Mutating a helical minibinder against the YEATS4 YEATS domain

The starting design was an 89-residue minibinder that laid its second and third helices, plus a short C-terminal tail, against the YEATS domain of human YEATS domain-containing protein 4. All structures and binding changes described here were computed, and none was measured in the lab.

Target sequence: RVKGVTIVKPIVYGNVARYFGKKREEDGHTHQWTVYVKPYRNEDMSAYVKKIQFKLHESYGNPLRVVTKPPYEITETGWGEFEIIIKIFFIDPNERPVTLYHLLKLFQSDTNAMLGKKTVVSEFYDEMIFQDPTAMMQQLLTTS

Starting binder: LSVEEESRLREEVLRRIAEALDRYDLTKDELFEHAYVLMDMLDELNELAEATTDEREKAMYLADIEAAAAVLGRVQDRIREKVREEGPQ

The predicted pose of the binder on its target:
């Protein structure tokens, strides 16, 4: 490990959702949504990220969704809000995975509903912190 | 119909939905039917508020928007409760 080194990788994560305009008769779904992780700045996260898991509600078929290449996102439909657990795995197995908890948002806040907005965005800024990385991981993080 | 008569009709719709929320264990489908009525009402009210040049009419439309959005929020809260019972899809 390279002692005294701290590398920070800013990200954004969250979801967008859009109401269909009516209930879909075949399954009763009302919204399409996309949950995602992306770099805050234009970079290639696949240089140091092995995969990202999106754990959906158990009622979804194959609820542990795995994305190994950008864009790191999952698109689905439904009618209810639930917590998605996002787990980011790194190419260096010595780095602990990063876990994010995201409450999927389908419904507007009161203010946005009063403005008639149809698309919901729930997005958050965060930072992945790599303290005393391995020499290999330091090189992957600094050349991405 | 006059602006005042239309507002009274909207108030009656809101009152009936609020009463249904208070008195009944509404199904997911019933809750979404109410949500669609309220969303259509909000779409119309926003168009009317933007189009009018009469400040008294605009104030009435904005008050109706606030009232409809509040009831819609209550419907959506009840939908969130249904997820615990039925799952989100």
């Amino acid at each position: 490990r390279v002692k005294g080194v701290t590398i920070v990788k800013p990200i954004v994560y969250g979801n967008v959702a859009r109401y269909f305009g009516k209930k879909r008769e075949e399954d009763g779904h009302t919204h399409q949504w996309t949950v995602y992780v992306k770099p805050y700045r234009n970079e290639d996260m696949s240089a140091y990220v092995k995969k990202i898991q999106f754990k959906l509600h158990e009622s979804y078929g194959n609820p542990l969704r795995v994305v190994t290449k950008p864009p790191y996102e999952i698109t689905e439909t439904g009618w209810g809000e639930f917590e998605i657990i996002i787990k980011i795995f790194f190419i260096d197995p010595n780095e602990r995975p990063v876990t994010l908890y995201h409450l999927l948002k389908l419904f507007q806040s009161d203010t946005n509903a009063m403005l008639g907005k149809k698309t919901v965005v729930s997005e958050f800024y965060d930072e992945m912190i790599f303290q005393d990385p391995t020499a290999m991981m330091q090189q992957l993080l600094t050349t991405s | 119909l006059s602006v005042e008569e239309e507002s009274r009709l909207r108030e009656e719709v809101l009152r009936r939905i609020a009463e249904a929320l208070d008195r009944y264990d509404l199904t997911k489908d019933e809750l979404f039917e109410h949500a669609y009525v309220l969303m259509d009402m909000l779409d119309e009210l926003n168009e009317l508020a933007e189009a009018t040049t009469d400040e008294r009419e605009k104030a009435m439309y904005l008050a109706d928007i606030e009232a409809a959005a509040a009831v819609l929020g209550r419907v959506q809260d009840r939908i969130r409760e249904k997820v615990r019972e039925e799952g989100p899809q």

On binder helix 2, F32 rested against target T30, W79 and F107, while D29 and D43 formed salt bridges with target K23 and K118. Helix 3 ran past target M114, F107 and W79. In the tail, P88 made backbone hydrogen bonds with target W79 and G80. Throughout, residues belong to the binder unless marked as the target's, and the baseline is the best design so far.

With Q89P, the modelled complex seemed more loosely bound. The glutamine had hydrogen-bonded to target H29 and the backbone of target S59, and leaned on target Y60. Proline cannot donate hydrogen bonds, which may explain the loss, but the variant could not be placed reliably enough to check.

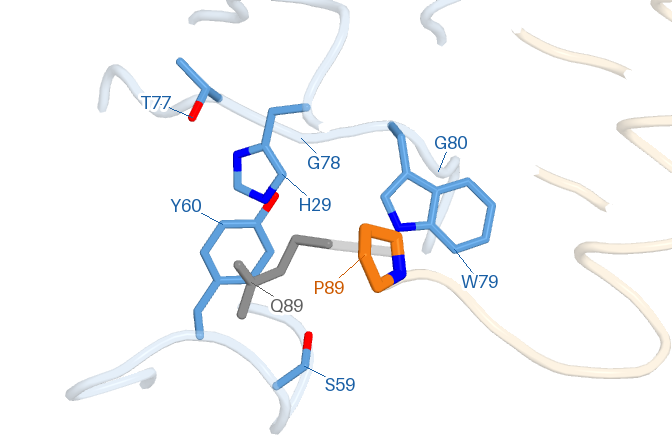
Q89P near target H29, S59 and Y60, with the old side chain in gray, the new one in orange and target residues in blue. In every panel, a dashed line is a polar contact in that particular model; the description keeps to bonds found in a majority of the models.

Relative to the baseline, A35Y with I65L was predicted to bind far better. A35 had made no lasting contact, whereas tyrosine reached target Y19, H31 and F107 and hydrogen-bonded to the histidine. L65 only grazed target M114, where isoleucine had sat more snugly. Filling an aromatic patch is the likelier explanation, although the mutations came together. Both were carried forward.

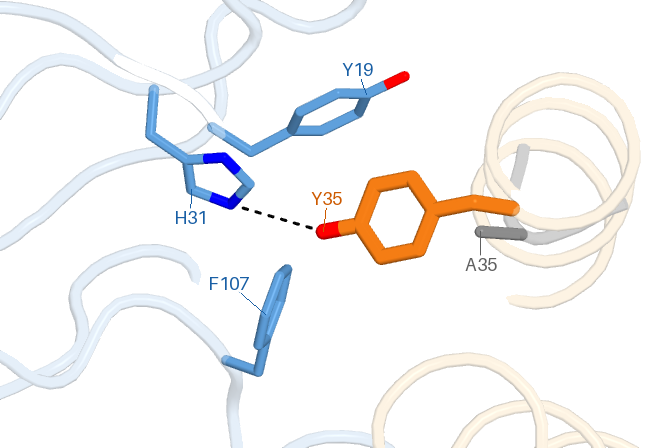
A35Y with target Y19, H31 and F107.

For F32W, the predicted outcome was a loss of affinity. Tryptophan kept the contacts with target T30 and W79 and added target H31 and F107, but neighboring Y35 lost its hold on that histidine. In this background, the larger ring may have cost its neighbors more than it contributed.

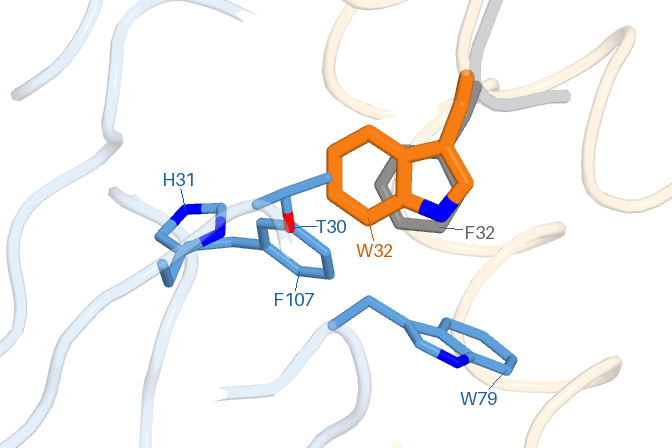
F32W with target T30, H31, W79 and F107.

For the V83H and P88H variant, computed binding strength shrank sharply. P88 had nestled against target H57, G80 and F82, while H88 kept only a hydrogen bond to target W79. Q89 also lost both its hydrogen bonds. H83 added a contact with target F82, apparently too little to offset a loosened tail.

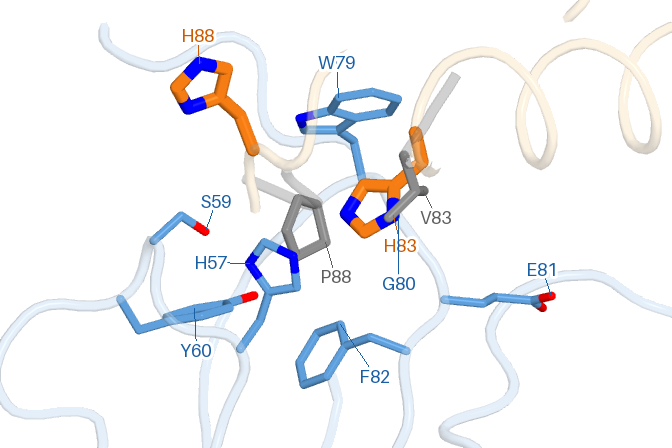
P88H and V83H near target H57, W79, G80 and F82.

With Q89N, the modelled complex seemed more tightly bound. Asparagine made the same hydrogen bonds to target H29 and S59 and still touched target Y60. The shorter amide may lose less freedom on binding, but the contacts themselves do not explain the gain. N89 joined the baseline.

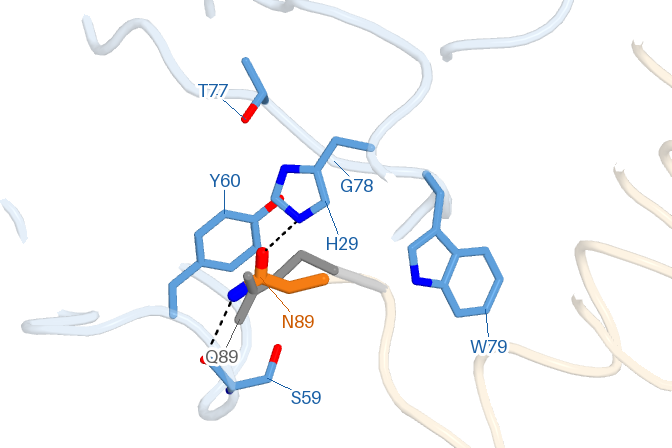
Q89N beside target H29, S59 and Y60.

Against that baseline, T27S with F32W was expected to bind far worse. Position 27 had no stable contact before or after. The binder shifted, and W32 reached target H31, L106 and F107 and hydrogen-bonded to the backbone of target W79. Y35 came away from target Y19 and H31, a plausible source of the loss.

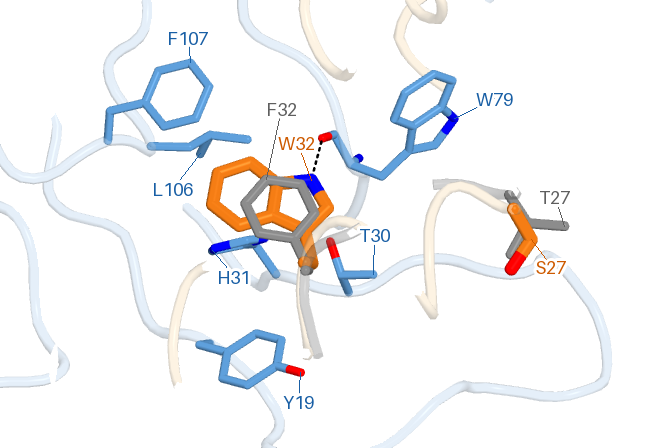
F32W and T27S near target H31, W79, L106 and F107, with the old binder laid onto the new pose.

Pairing F32W with E86L gave a predicted loss of affinity. Leucine lay against target W79, as glutamate had. The binder again moved, with W32 taking up target Y19 and H31 while Y35 lost them, suggesting that the two rings competed for one patch.

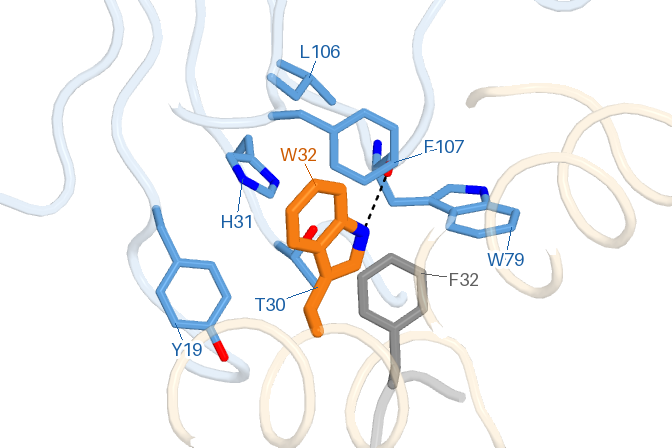
F32W among target Y19, T30, H31, W79, L106 and F107.

For the variant combining Y36D, D64Q, E66Q and R80E, computed binding weakened greatly. R80 had formed a salt bridge with target E81 and touched target F107, whereas E80 put one negative charge beside another. D36 traded contacts with target K23 and T30 for a hydrogen bond to target Y19. Position 64 stayed off the interface, and position 66 stayed on target M114. The charge reversal is a reasonable suspect, though it was not isolated.

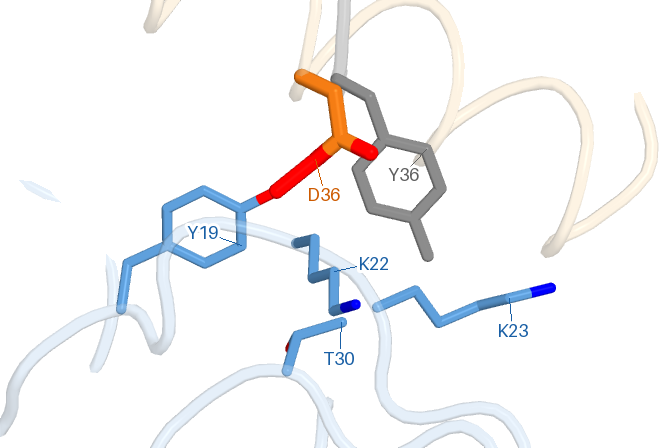
Y36D with target Y19, K22, K23 and T30.

With L65V and R80K, the modelled complex seemed less tightly held. V65 sat more closely against target M114. K80 still touched target E81 and F107, but it lost the salt bridge and lay near the positive target K105. Arginine's reach and forked tip may therefore matter beyond its charge.

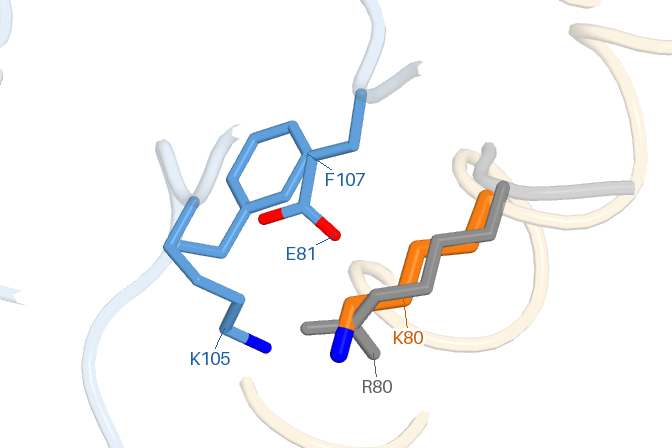
R80K with target E81, K105 and F107.

Compared with the baseline, F32W, N46W, R80Y and P88M together were predicted to bind far worse. They removed both the arginine paired with target E81 and the proline seated by target H57 and F82. No trustworthy arrangement emerged, so the new contacts are unknown.

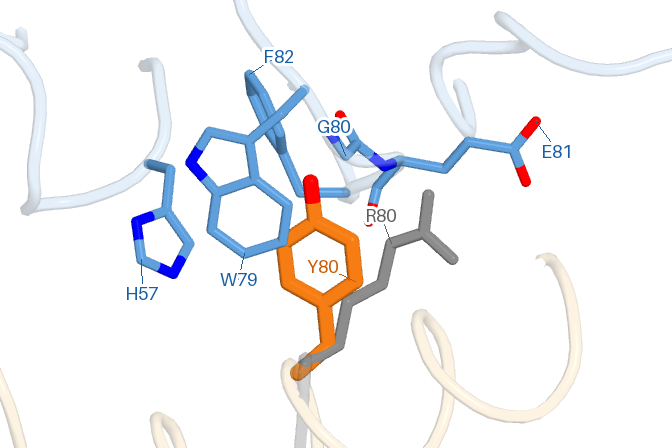
R80Y near target W79, E81 and F82, with the old binder laid onto the new pose.

Y35L alone brought a large predicted loss of affinity. Leucine merely brushed target F107, giving up target Y19 and H31 along with the hydrogen bond. This suggests that hydrophobicity was not enough, and that the site suited tyrosine's long, flat side chain.

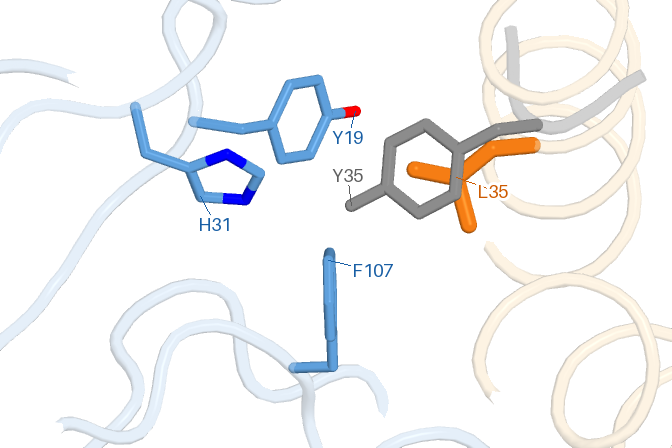
Y35L with target Y19, H31 and F107.

For the M39L, G73H, K82F and V83Y variant, computed binding strength fell steeply. M39 had touched target Y19, G73 had skimmed target D110, and K82 and V83 had lain against target W79. Three new rings might have crowded helix 3, but the placement was too uncertain to tell.

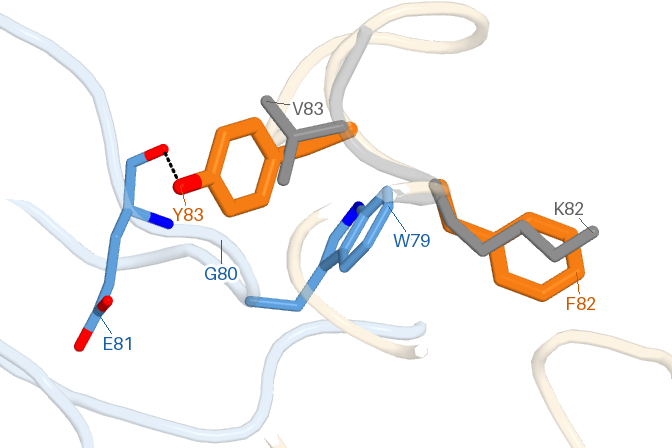
V83Y and K82F near target W79, G80 and E81.

With M39F, L42I, I79G and R80Y, the modelled complex seemed much more loosely bound. Glycine gave up the contacts I79 had made with target W79 and F107, and Y80 replaced the salt bridge to target E81 with a hydrogen bond. The binder shifted, bringing F39 and I42 onto target M114 and drawing F32 off target W79. Losing cover over the target's aromatic rings probably contributed.

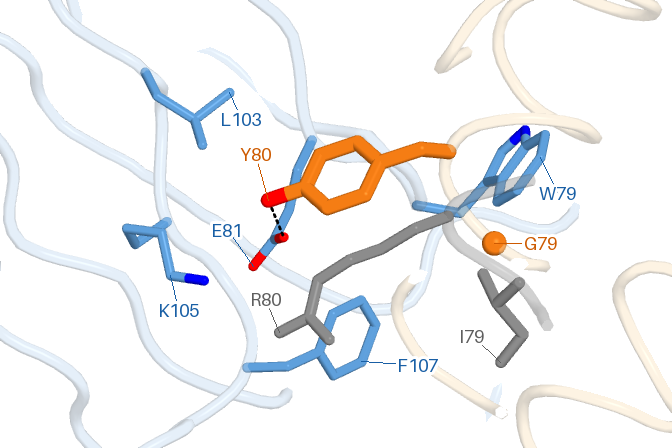
R80Y and I79G near target W79, E81, L103 and F107.

Relative to the baseline, F32W, Y36Q, E66V and E86L together were predicted to bind better. W32 spanned target T30, H31, W79 and F107, and Q36 touched target K22 in place of target K23 and T30. V66 and L86 kept the contacts with target M114 and W79, respectively. Y35 lost target H31 but kept target Y19, D29 regained its starting salt bridge, and N46 hydrogen-bonded to the backbone of target M114.

F32W with E86L had fared worse on this same baseline, so Y36Q, E66V or both made the difference. Perhaps a slimmer residue one turn away let the tryptophan settle. All four mutations were carried forward.

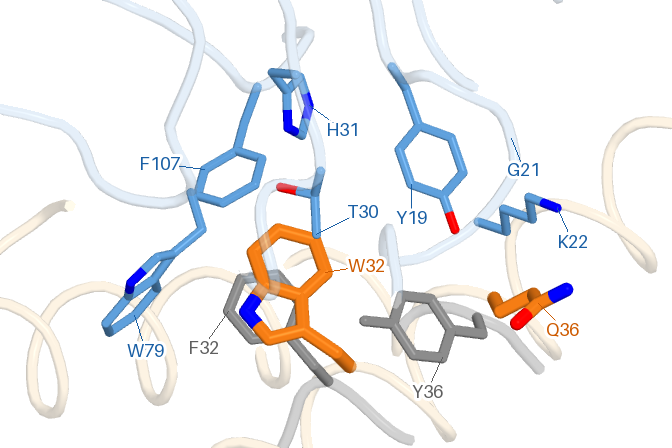
F32W and Y36Q near target K22, T30, H31, W79 and F107.

For Q36M, N46R, V66M and L86E, the prediction was a loss of affinity. Position 46 switched its hydrogen bond from the backbone of target M114 to that of target A113. Its new positive charge lay near target K118, which lost its salt bridge with binder D43. M36 added target K23 and M66 stayed on target M114, but E86 scarcely reached target W79. Repulsion and thinner packing could both have played a part.

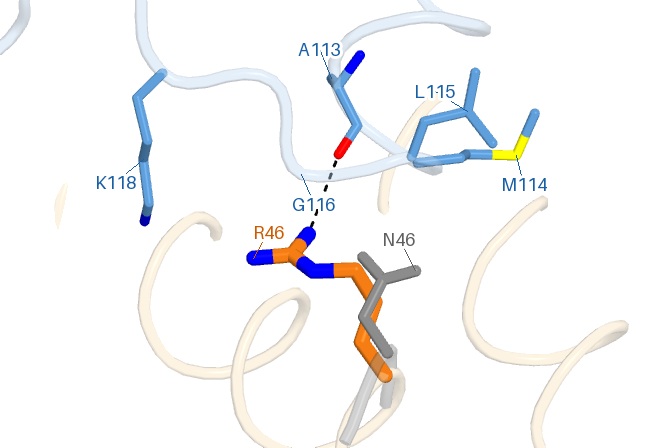
N46R with target A113, M114, L115, G116 and K118.

For the Q76Y, R80N, G87V and P88I variant, expected binding strength dropped a long way. Q76 and R80 had rested on target F107, and G87 and P88 had lain by target H57. Branched side chains may not support the shape of a glycine-proline tail, though there was no dependable structure to confirm it.

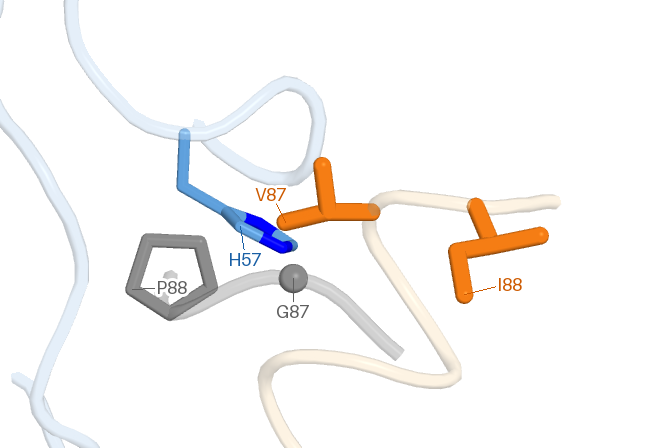
P88I and G87V near target H57, with the old binder laid onto the new pose.

With E11Q, the modelled complex seemed about as tightly bound as before. Neither side chain at this helix 1 position kept any contact with the target, and the mutation was not retained.

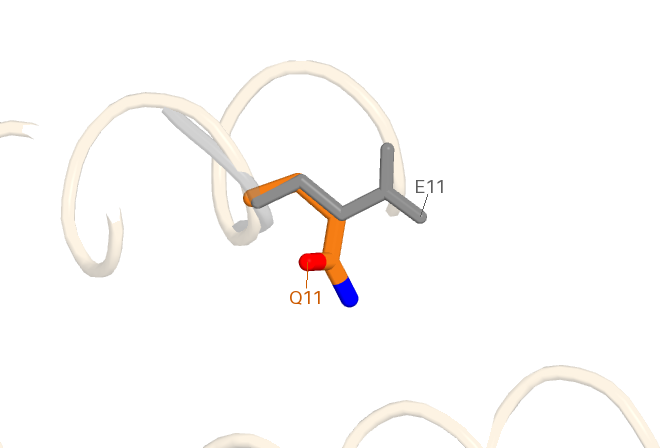
E11Q, with no target residue close enough to draw.

The best design overall carried F32W, A35Y, Y36Q, I65L, E66V, E86L and Q89N. It was predicted to bind far better than the start, with a confidently modelled interface.

Final binder: LSVEEESRLREEVLRRIAEALDRYDLTKDELWEHYQVLMDMLDELNELAEATTDEREKAMYLADLVAAAAVLGRVQDRIREKVRELGPN

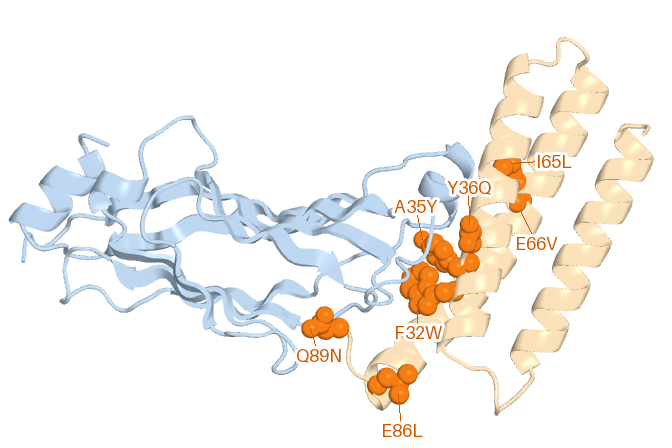
The whole final complex, with the target in pale blue, the binder in pale orange and side chains changed from the start as orange spheres.

The predictions favor a binder that covers the target's aromatic Y19, H31, W79 and F107. That meant tyrosine at binder position 35, hydrophobic side chains such as I79 and V83, and an aromatic ring at 32, where tryptophan came out ahead only alongside Q36, V66 and L86. They also favor arginine at 80 facing target E81, a neutral hydrogen-bonding residue at 46, and a tail with proline at 88 and a short amide at 89.

They disfavor leucine at 35 and proline at 89. On the less certain evidence of combined mutations, they also argue against an acid beside target E81, a positive charge at 46 near target K118, glycine at 79, bulky rings at 82 and 83, and replacing P88.